Researcher: A phenylalanine on a strand offers its aromatic ring at this site on the target, a DUF1510 domain-containing protein from Bacillus.

The target sequence is: MVKTNGNENKEEEKTVSQEKDLQTNPSWKPIGTEQGAKPEMKFKEGTIDWSEMKKAISYAVDVPESQLIFDFIGNNGNNKAYGNVRDKQNNKKYKVNIDWVENQGWKPASVQVVK

The starting minibinder, of 67 residues, is: SMEEALALLAEIAALAAGNPDVMDRVRRKREYLRRNAGEISPNEMQQIINQLRDLLEDVQREARRQS

How do they meet?

Modeller: The binder's second and third helices gather around that ring, target Phe72, and make polar contacts with the surrounding strands and a loop. Every structure and outcome here is computed, and would take experiments to confirm.

Researcher: The first candidate puts methionine in place of Arg25, glutamine in place of Glu44 and asparagine in place of Asp58. Arg25, on helix 2, forms a salt bridge with target Glu45. On helix 3, Glu44 touches target Phe72 and hydrogen-bonds to Tyr82, while Asp58 pairs with target Lys44. Does this outperform the starting design?

Modeller: No, it is predicted to underperform badly, with no reliable bound arrangement. Losing both salt bridges is a plausible cause. The starting design remains the running best.

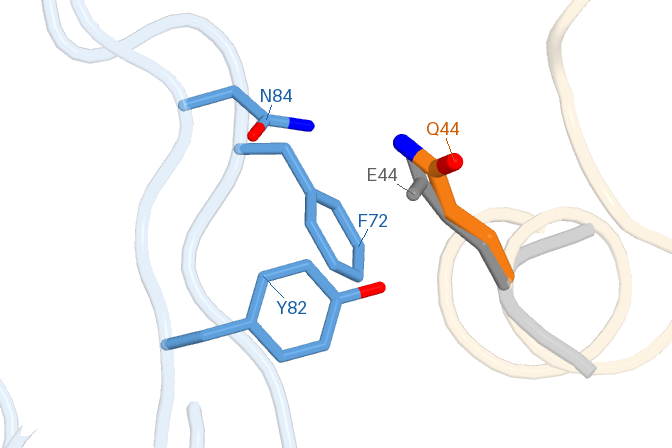
Glutamine (orange) in place of Glu44 (gray), with target Phe72, Tyr82 and Asn84 (blue). Here and below, any dashes link polar atoms that lie close in one sampled model; the text counts only contacts that most of the models share.

Researcher: Take glutamine in place of Glu44 with asparagine in place of Arg35, which lies on helix 2 near the target's similarly charged Arg86 and Lys93. Does this bind more poorly, as my colleague thinks?

Modeller: No, predicted binding is comparable, and the edits are not kept. Gln44 still touches target Phe72 without bonding to Tyr82, and Asn35 makes no lasting contact. That hydrogen bond seems dispensable.

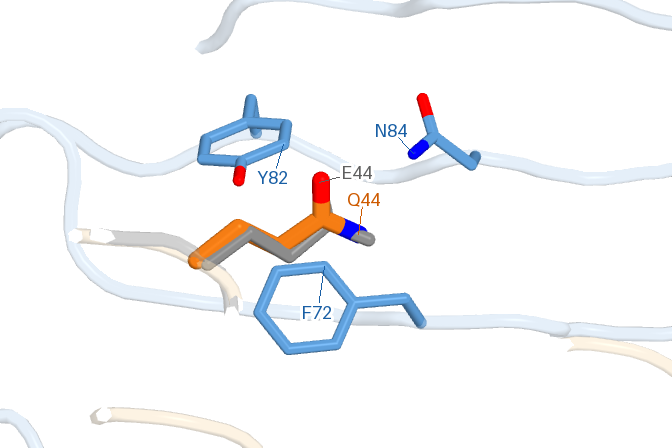
Glutamine in place of Glu44, beside target Phe72, Tyr82 and Asn84.

Researcher: Binder Tyr32 rests against target Asp71 and Phe72 and hydrogen-bonds to Asn84. Gln51, on helix 3, touches target Phe43 and bonds to the Ile73 backbone. Would phenylalanine in place of Tyr32, valine in place of Glu44 and arginine in place of Gln51 disrupt binding?

Modeller: Yes, predicted binding is severely disrupted, with no dependable placement. Arginine may fit the backbone poorly where glutamine's amide sat, but the edits are confounded.

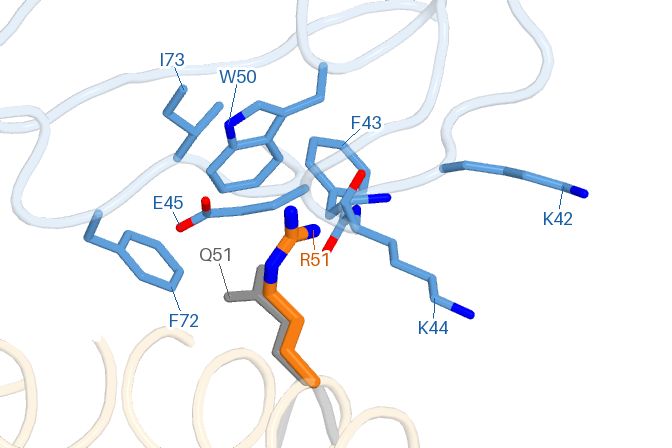
Arginine in place of Gln51, overlaid on the earlier pose near target Phe43, Phe72 and Ile73.

Researcher: Next come glutamate in place of Arg25, leucine in place of Gln51 and glycine in place of Asn36, which grazes target Lys93. Does this outperform the running best?

Modeller: No, it is predicted to fall far short. Glu25 loses target Glu45, which pairs with binder Arg28 instead. Leu51 touches target Phe43 and Phe72, but its side chain cannot hydrogen-bond. Binder Lys29 loses its bond to the target's Asp71 backbone, and binder Gln47 leaves Phe72. The new contacts apparently cannot compensate.

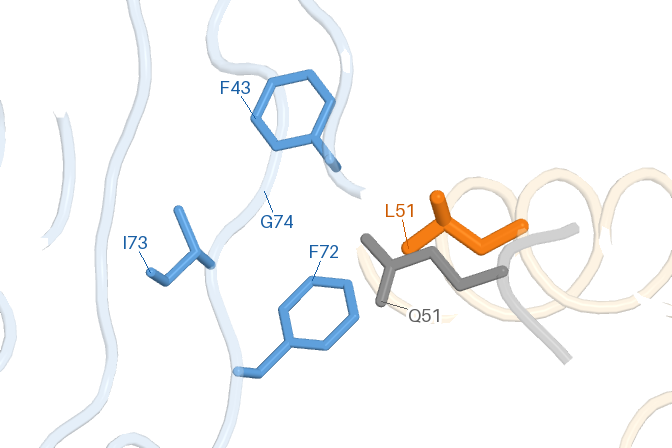
Leucine in place of Gln51, with target Phe43, Phe72 and Ile73.

Researcher: My colleague expects poorer binding from threonine in place of Arg25, leucine in place of Glu44 and arginine in place of Lys29, the helix 2 partner of the target's Asp71 backbone. Is that so?

Modeller: Yes, computed binding is far poorer, and no convincing complex forms. Threonine cannot make the salt bridge to target Glu45, which may contribute.

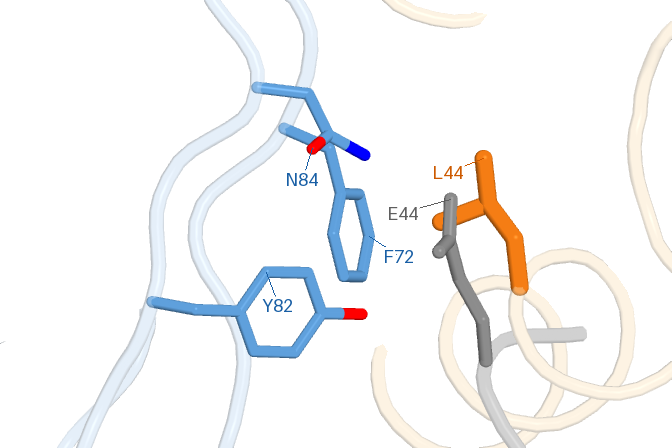
Leucine in place of Glu44, near target Phe72, Tyr82 and Asn84.

Researcher: Binder Arg28 only brushes target Glu45. Would phenylalanine in place of Arg28, aspartate in place of Glu44 and glutamate in place of Asp58 disrupt binding?

Modeller: Yes, modelled binding weakens. Phe28 reaches target Ile69, Asp44 holds target Phe72 and Tyr82, and binder Glu31 pairs with target Arg86. However, Glu58 hardly meets target Lys44, suggesting that this salt bridge depends on length as well as charge.

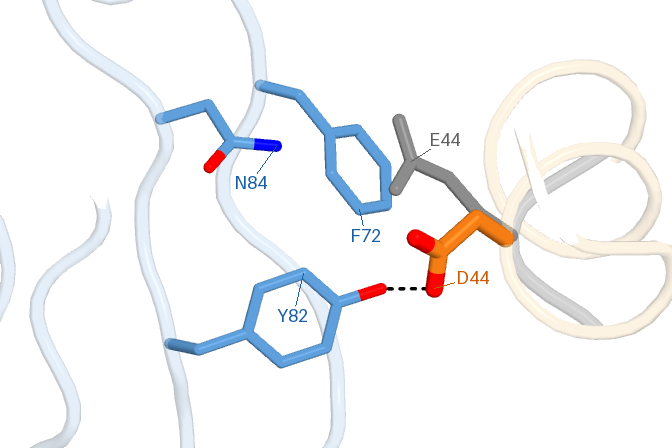
Aspartate in place of Glu44, with target Phe72, Tyr82 and Asn84.

Researcher: Does aspartate in place of Glu44 outperform the running best when combined with phenylalanine in place of Asp58, the partner of target Lys44?

Modeller: No, it is predicted to do far worse, and its position is uncertain. Phenylalanine has no charge to offer the lysine, so suspicion again falls on position 58, although both candidates also share Asp44.

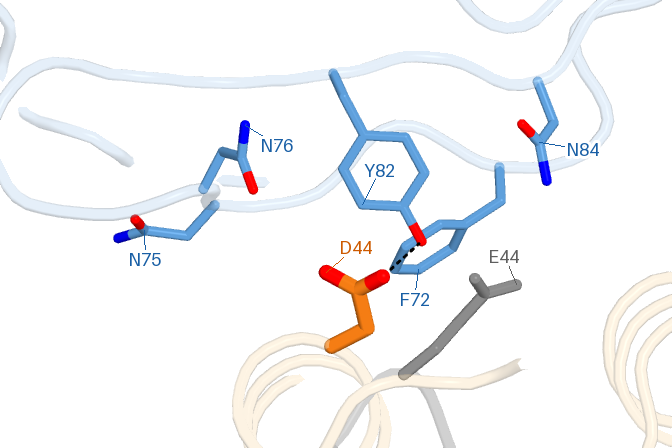
Aspartate in place of Glu44, among target Phe72, Asn75, Tyr82 and Asn84.

Researcher: Consider tyrosine in place of Arg25, threonine in place of Arg35 and valine in place of Ile48, which leans on target Phe72 from helix 3. Is my colleague right to expect poorer binding?

Modeller: Yes, the prediction is poorer. Val48 keeps the Phe72 contact, Thr35 has no stable partner, and Tyr25 only skims target Glu45. The missing salt bridge is a likely contributor.

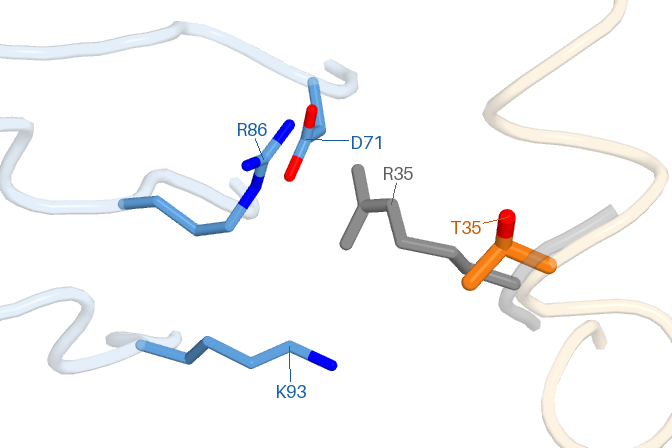
Threonine in place of Arg35, with target Asp71, Arg86 and Lys93.

Researcher: Would glutamine in place of Arg35, near target Arg86, and isoleucine in place of Gln51, bonded to target Ile73, disrupt binding?

Modeller: Yes, expected binding drops sharply, leaving no trustworthy contacts to read. Since an earlier candidate tolerates losing Arg35, I suspect the loss of Gln51's backbone bond.

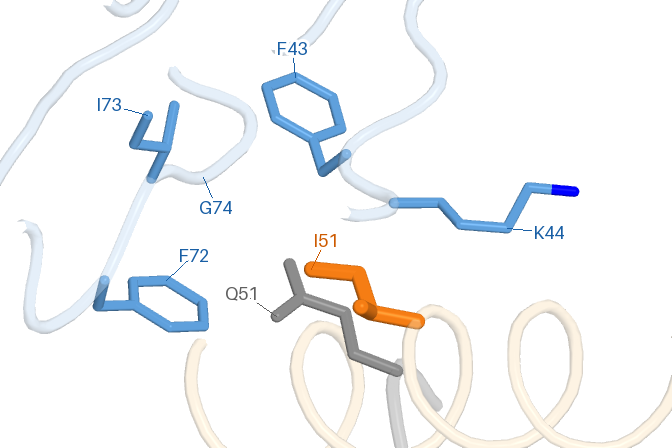
Isoleucine in place of Gln51, near target Phe43, Phe72 and Ile73.

Researcher: Now take phenylalanine in place of Leu6 on helix 1, aspartate in place of Asn19 in a loop and serine in place of Asp24 on helix 2. None of the originals consistently touches the target. Does this outperform the running best?

Modeller: Yes, it is predicted to outperform, and all three edits carry forward. The new residues make no steady contact either, so the contacts do not explain the gain.

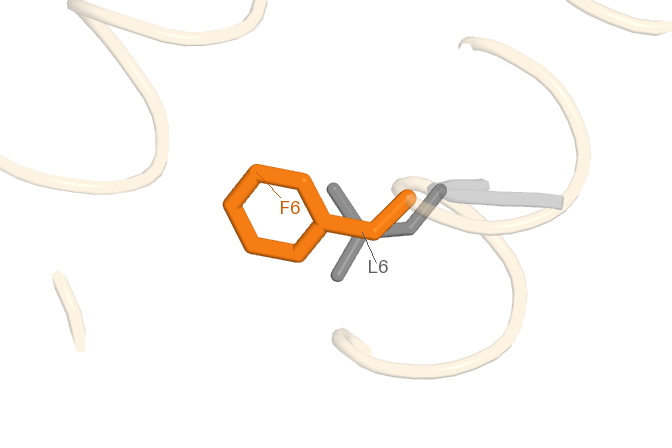
Phenylalanine in place of Leu6, with no target residue close enough to draw.

Researcher: In that design, Glu44 touches target Phe72 and Tyr82 and bonds to Tyr82 and Asn84, Tyr32 also bonds to Asn84, and Glu3 on helix 1 has no target partner. My colleague expects poorer binding with arginine in place of Glu3, phenylalanine in place of Tyr32 and glutamine in place of Glu44. Do you agree?

Modeller: No, predicted binding is stronger, and this becomes the running best. Phe32 lies against target Asp71, Phe72 and Asn84, so the hydroxyl seems unnecessary. Gln44 keeps the Phe72 contact and Asn84 bond, and binder Glu31 gains a salt bridge to target Arg86. No single edit can take the credit.

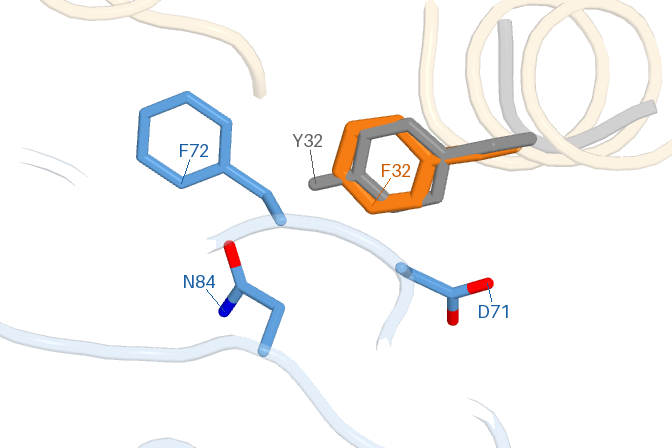
Phenylalanine in place of Tyr32, with target Asp71, Phe72 and Asn84.

Researcher: Would glutamine in place of Ile48, against target Phe72, and arginine in place of Gln51, at the target's Ile73 backbone, disrupt binding?

Modeller: Yes, heavily in the prediction, with no settled docking. The pair probably costs both hydrophobic cover for the ring and a well-placed hydrogen bond.

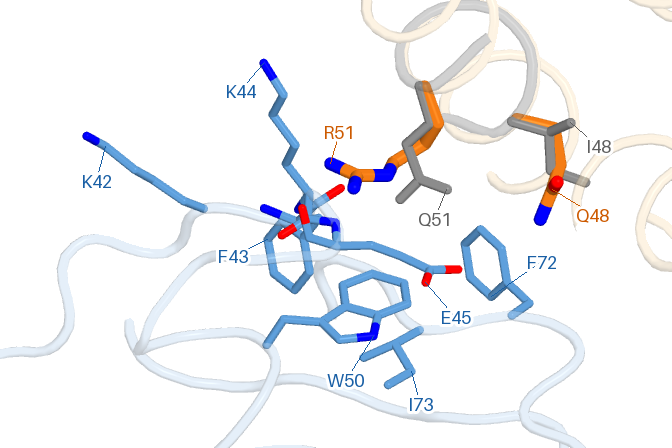
Arginine in place of Gln51 and glutamine in place of Ile48, overlaid on the earlier pose near target Phe43, Phe72 and Ile73.

Researcher: Suppose arginine in place of Gln51 comes with aspartate in place of Glu31, the partner of target Arg86, and isoleucine in place of Phe32, beside target Phe72. Does that outperform the running best?

Modeller: No, computed binding is far weaker and the pose unreliable. Arg51 is a recurring suspect, though a shorter acid and a lost ring could also matter.

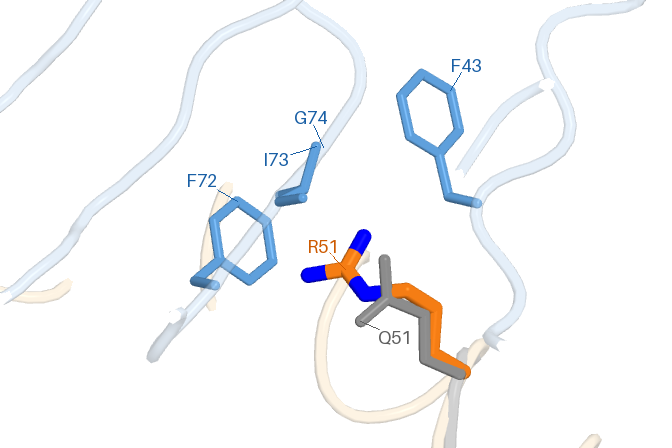
Arginine in place of Gln51, overlaid on the earlier pose beside target Phe43, Phe72, Ile73 and Gly74.

Researcher: Binder Lys29, Glu31 and Gln44 engage target Asp71, Arg86 and Asn84, respectively. Is my colleague right that tyrosine in place of Lys29, aspartate in place of Glu31 and tryptophan in place of Gln44 weaken binding?

Modeller: Yes, the predicted loss is large, and no credible complex emerges. Bulky rings may crowd places where flexible polar side chains made hydrogen bonds.

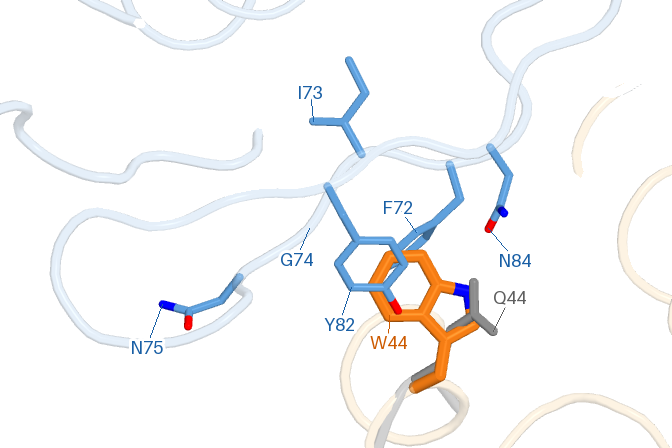
Tryptophan in place of Gln44, among target Phe72, Tyr82 and Asn84.

Researcher: Would lysine in place of Arg35, near target Arg86 and Lys93, and phenylalanine in place of Gln44, on target Phe72, disrupt binding?

Modeller: Yes, modelled binding suffers greatly, with no clear placement. Lysine preserves the charge, so the likelier cause is a ring at 44 that cannot bond to target Asn84.

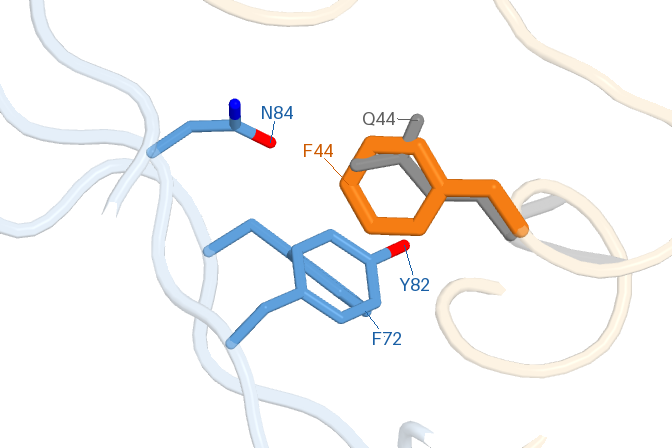
Phenylalanine in place of Gln44, with target Phe72, Tyr82 and Asn84.

Researcher: Binder Asn36 just reaches target Lys93, and Asn50 on helix 3 makes no regular contact. Does threonine in place of Asn36 with glutamine in place of Asn50 outperform the running best?

Modeller: Yes, it is predicted to bind better, and both edits are kept. Neither new residue holds the target, but binder Arg35 now rests on target Lys93, and binder Gln44 on target Tyr82. The benefit may be indirect.

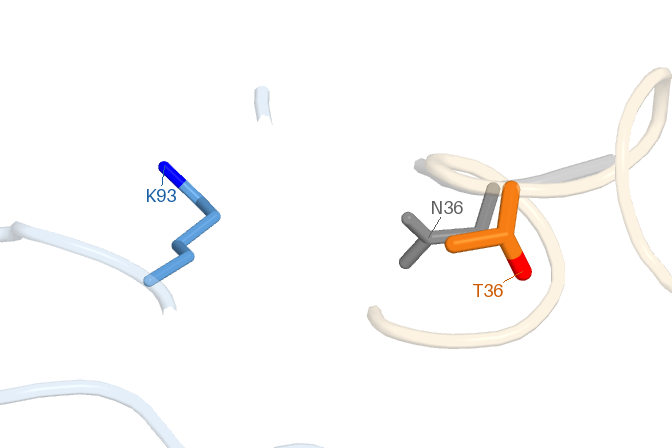
Threonine in place of Asn36, with target Lys93.

Researcher: Take tyrosine in place of Arg25, the partner of target Glu45, and aspartate in place of Asn43, which grazes target Asn75 from helix 3. Is binding poorer, as my colleague thinks?

Modeller: Yes, it is predicted to be poorer, so neither edit stays. Asp43 still grazes Asn75, while Tyr25 scarcely reaches Glu45, again pointing to the lost salt bridge.

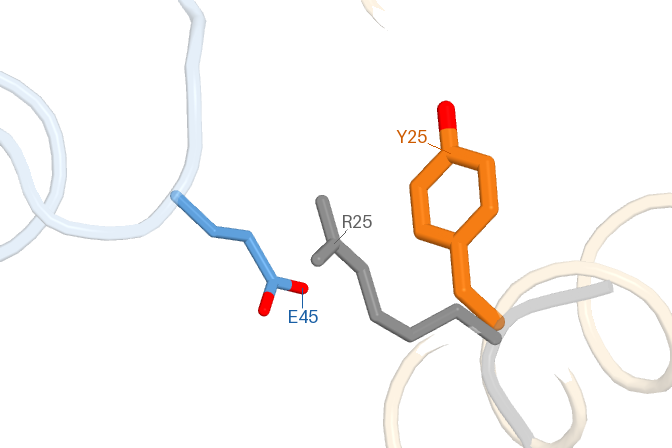
Tyrosine in place of Arg25, with target Glu45.

Researcher: Which design is best overall?

Modeller: The one carrying Arg3, Phe6, Asp19, Ser24, Phe32, Thr36, Gln44 and Gln50. It is predicted to bind far better than the start, with a confidently modelled interface.

Its sequence is: SMREAFALLAEIAALAAGDPDVMSRVRRKREFLRRTAGEISPNQMQQIIQQLRDLLEDVQREARRQS

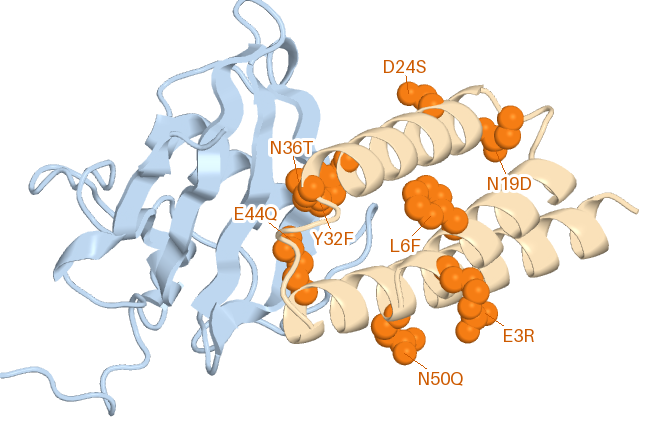
The final complex, with the target pale blue, the binder pale orange and the changed side chains as orange spheres.

Researcher: What does this target want from a binder?

Modeller: The predictions favor surrounding target Phe72 with an aromatic ring at binder position 32, a hydrophobic side chain at 48, and glutamines at 44 and 47. They favor hydrogen bonds from binder Lys29, Gln47 and Gln51 to the backbone of target Asp71, Asn75 and Ile73, respectively, and from Gln44 to target Asn84. Matching charges complete the interface: binder Arg25 with target Glu45, Asp58 with target Lys44, Glu31 with target Arg86 and, apparently less essential, Arg35 with target Asp71.

They argue against replacing Arg25, Gln51 or Asp58, and against hydrophobic or aromatic residues at 44, although these lessons are inferred from combined edits. The predicted gains come with conservative edits at the interface and edits outside it that leave those anchors intact.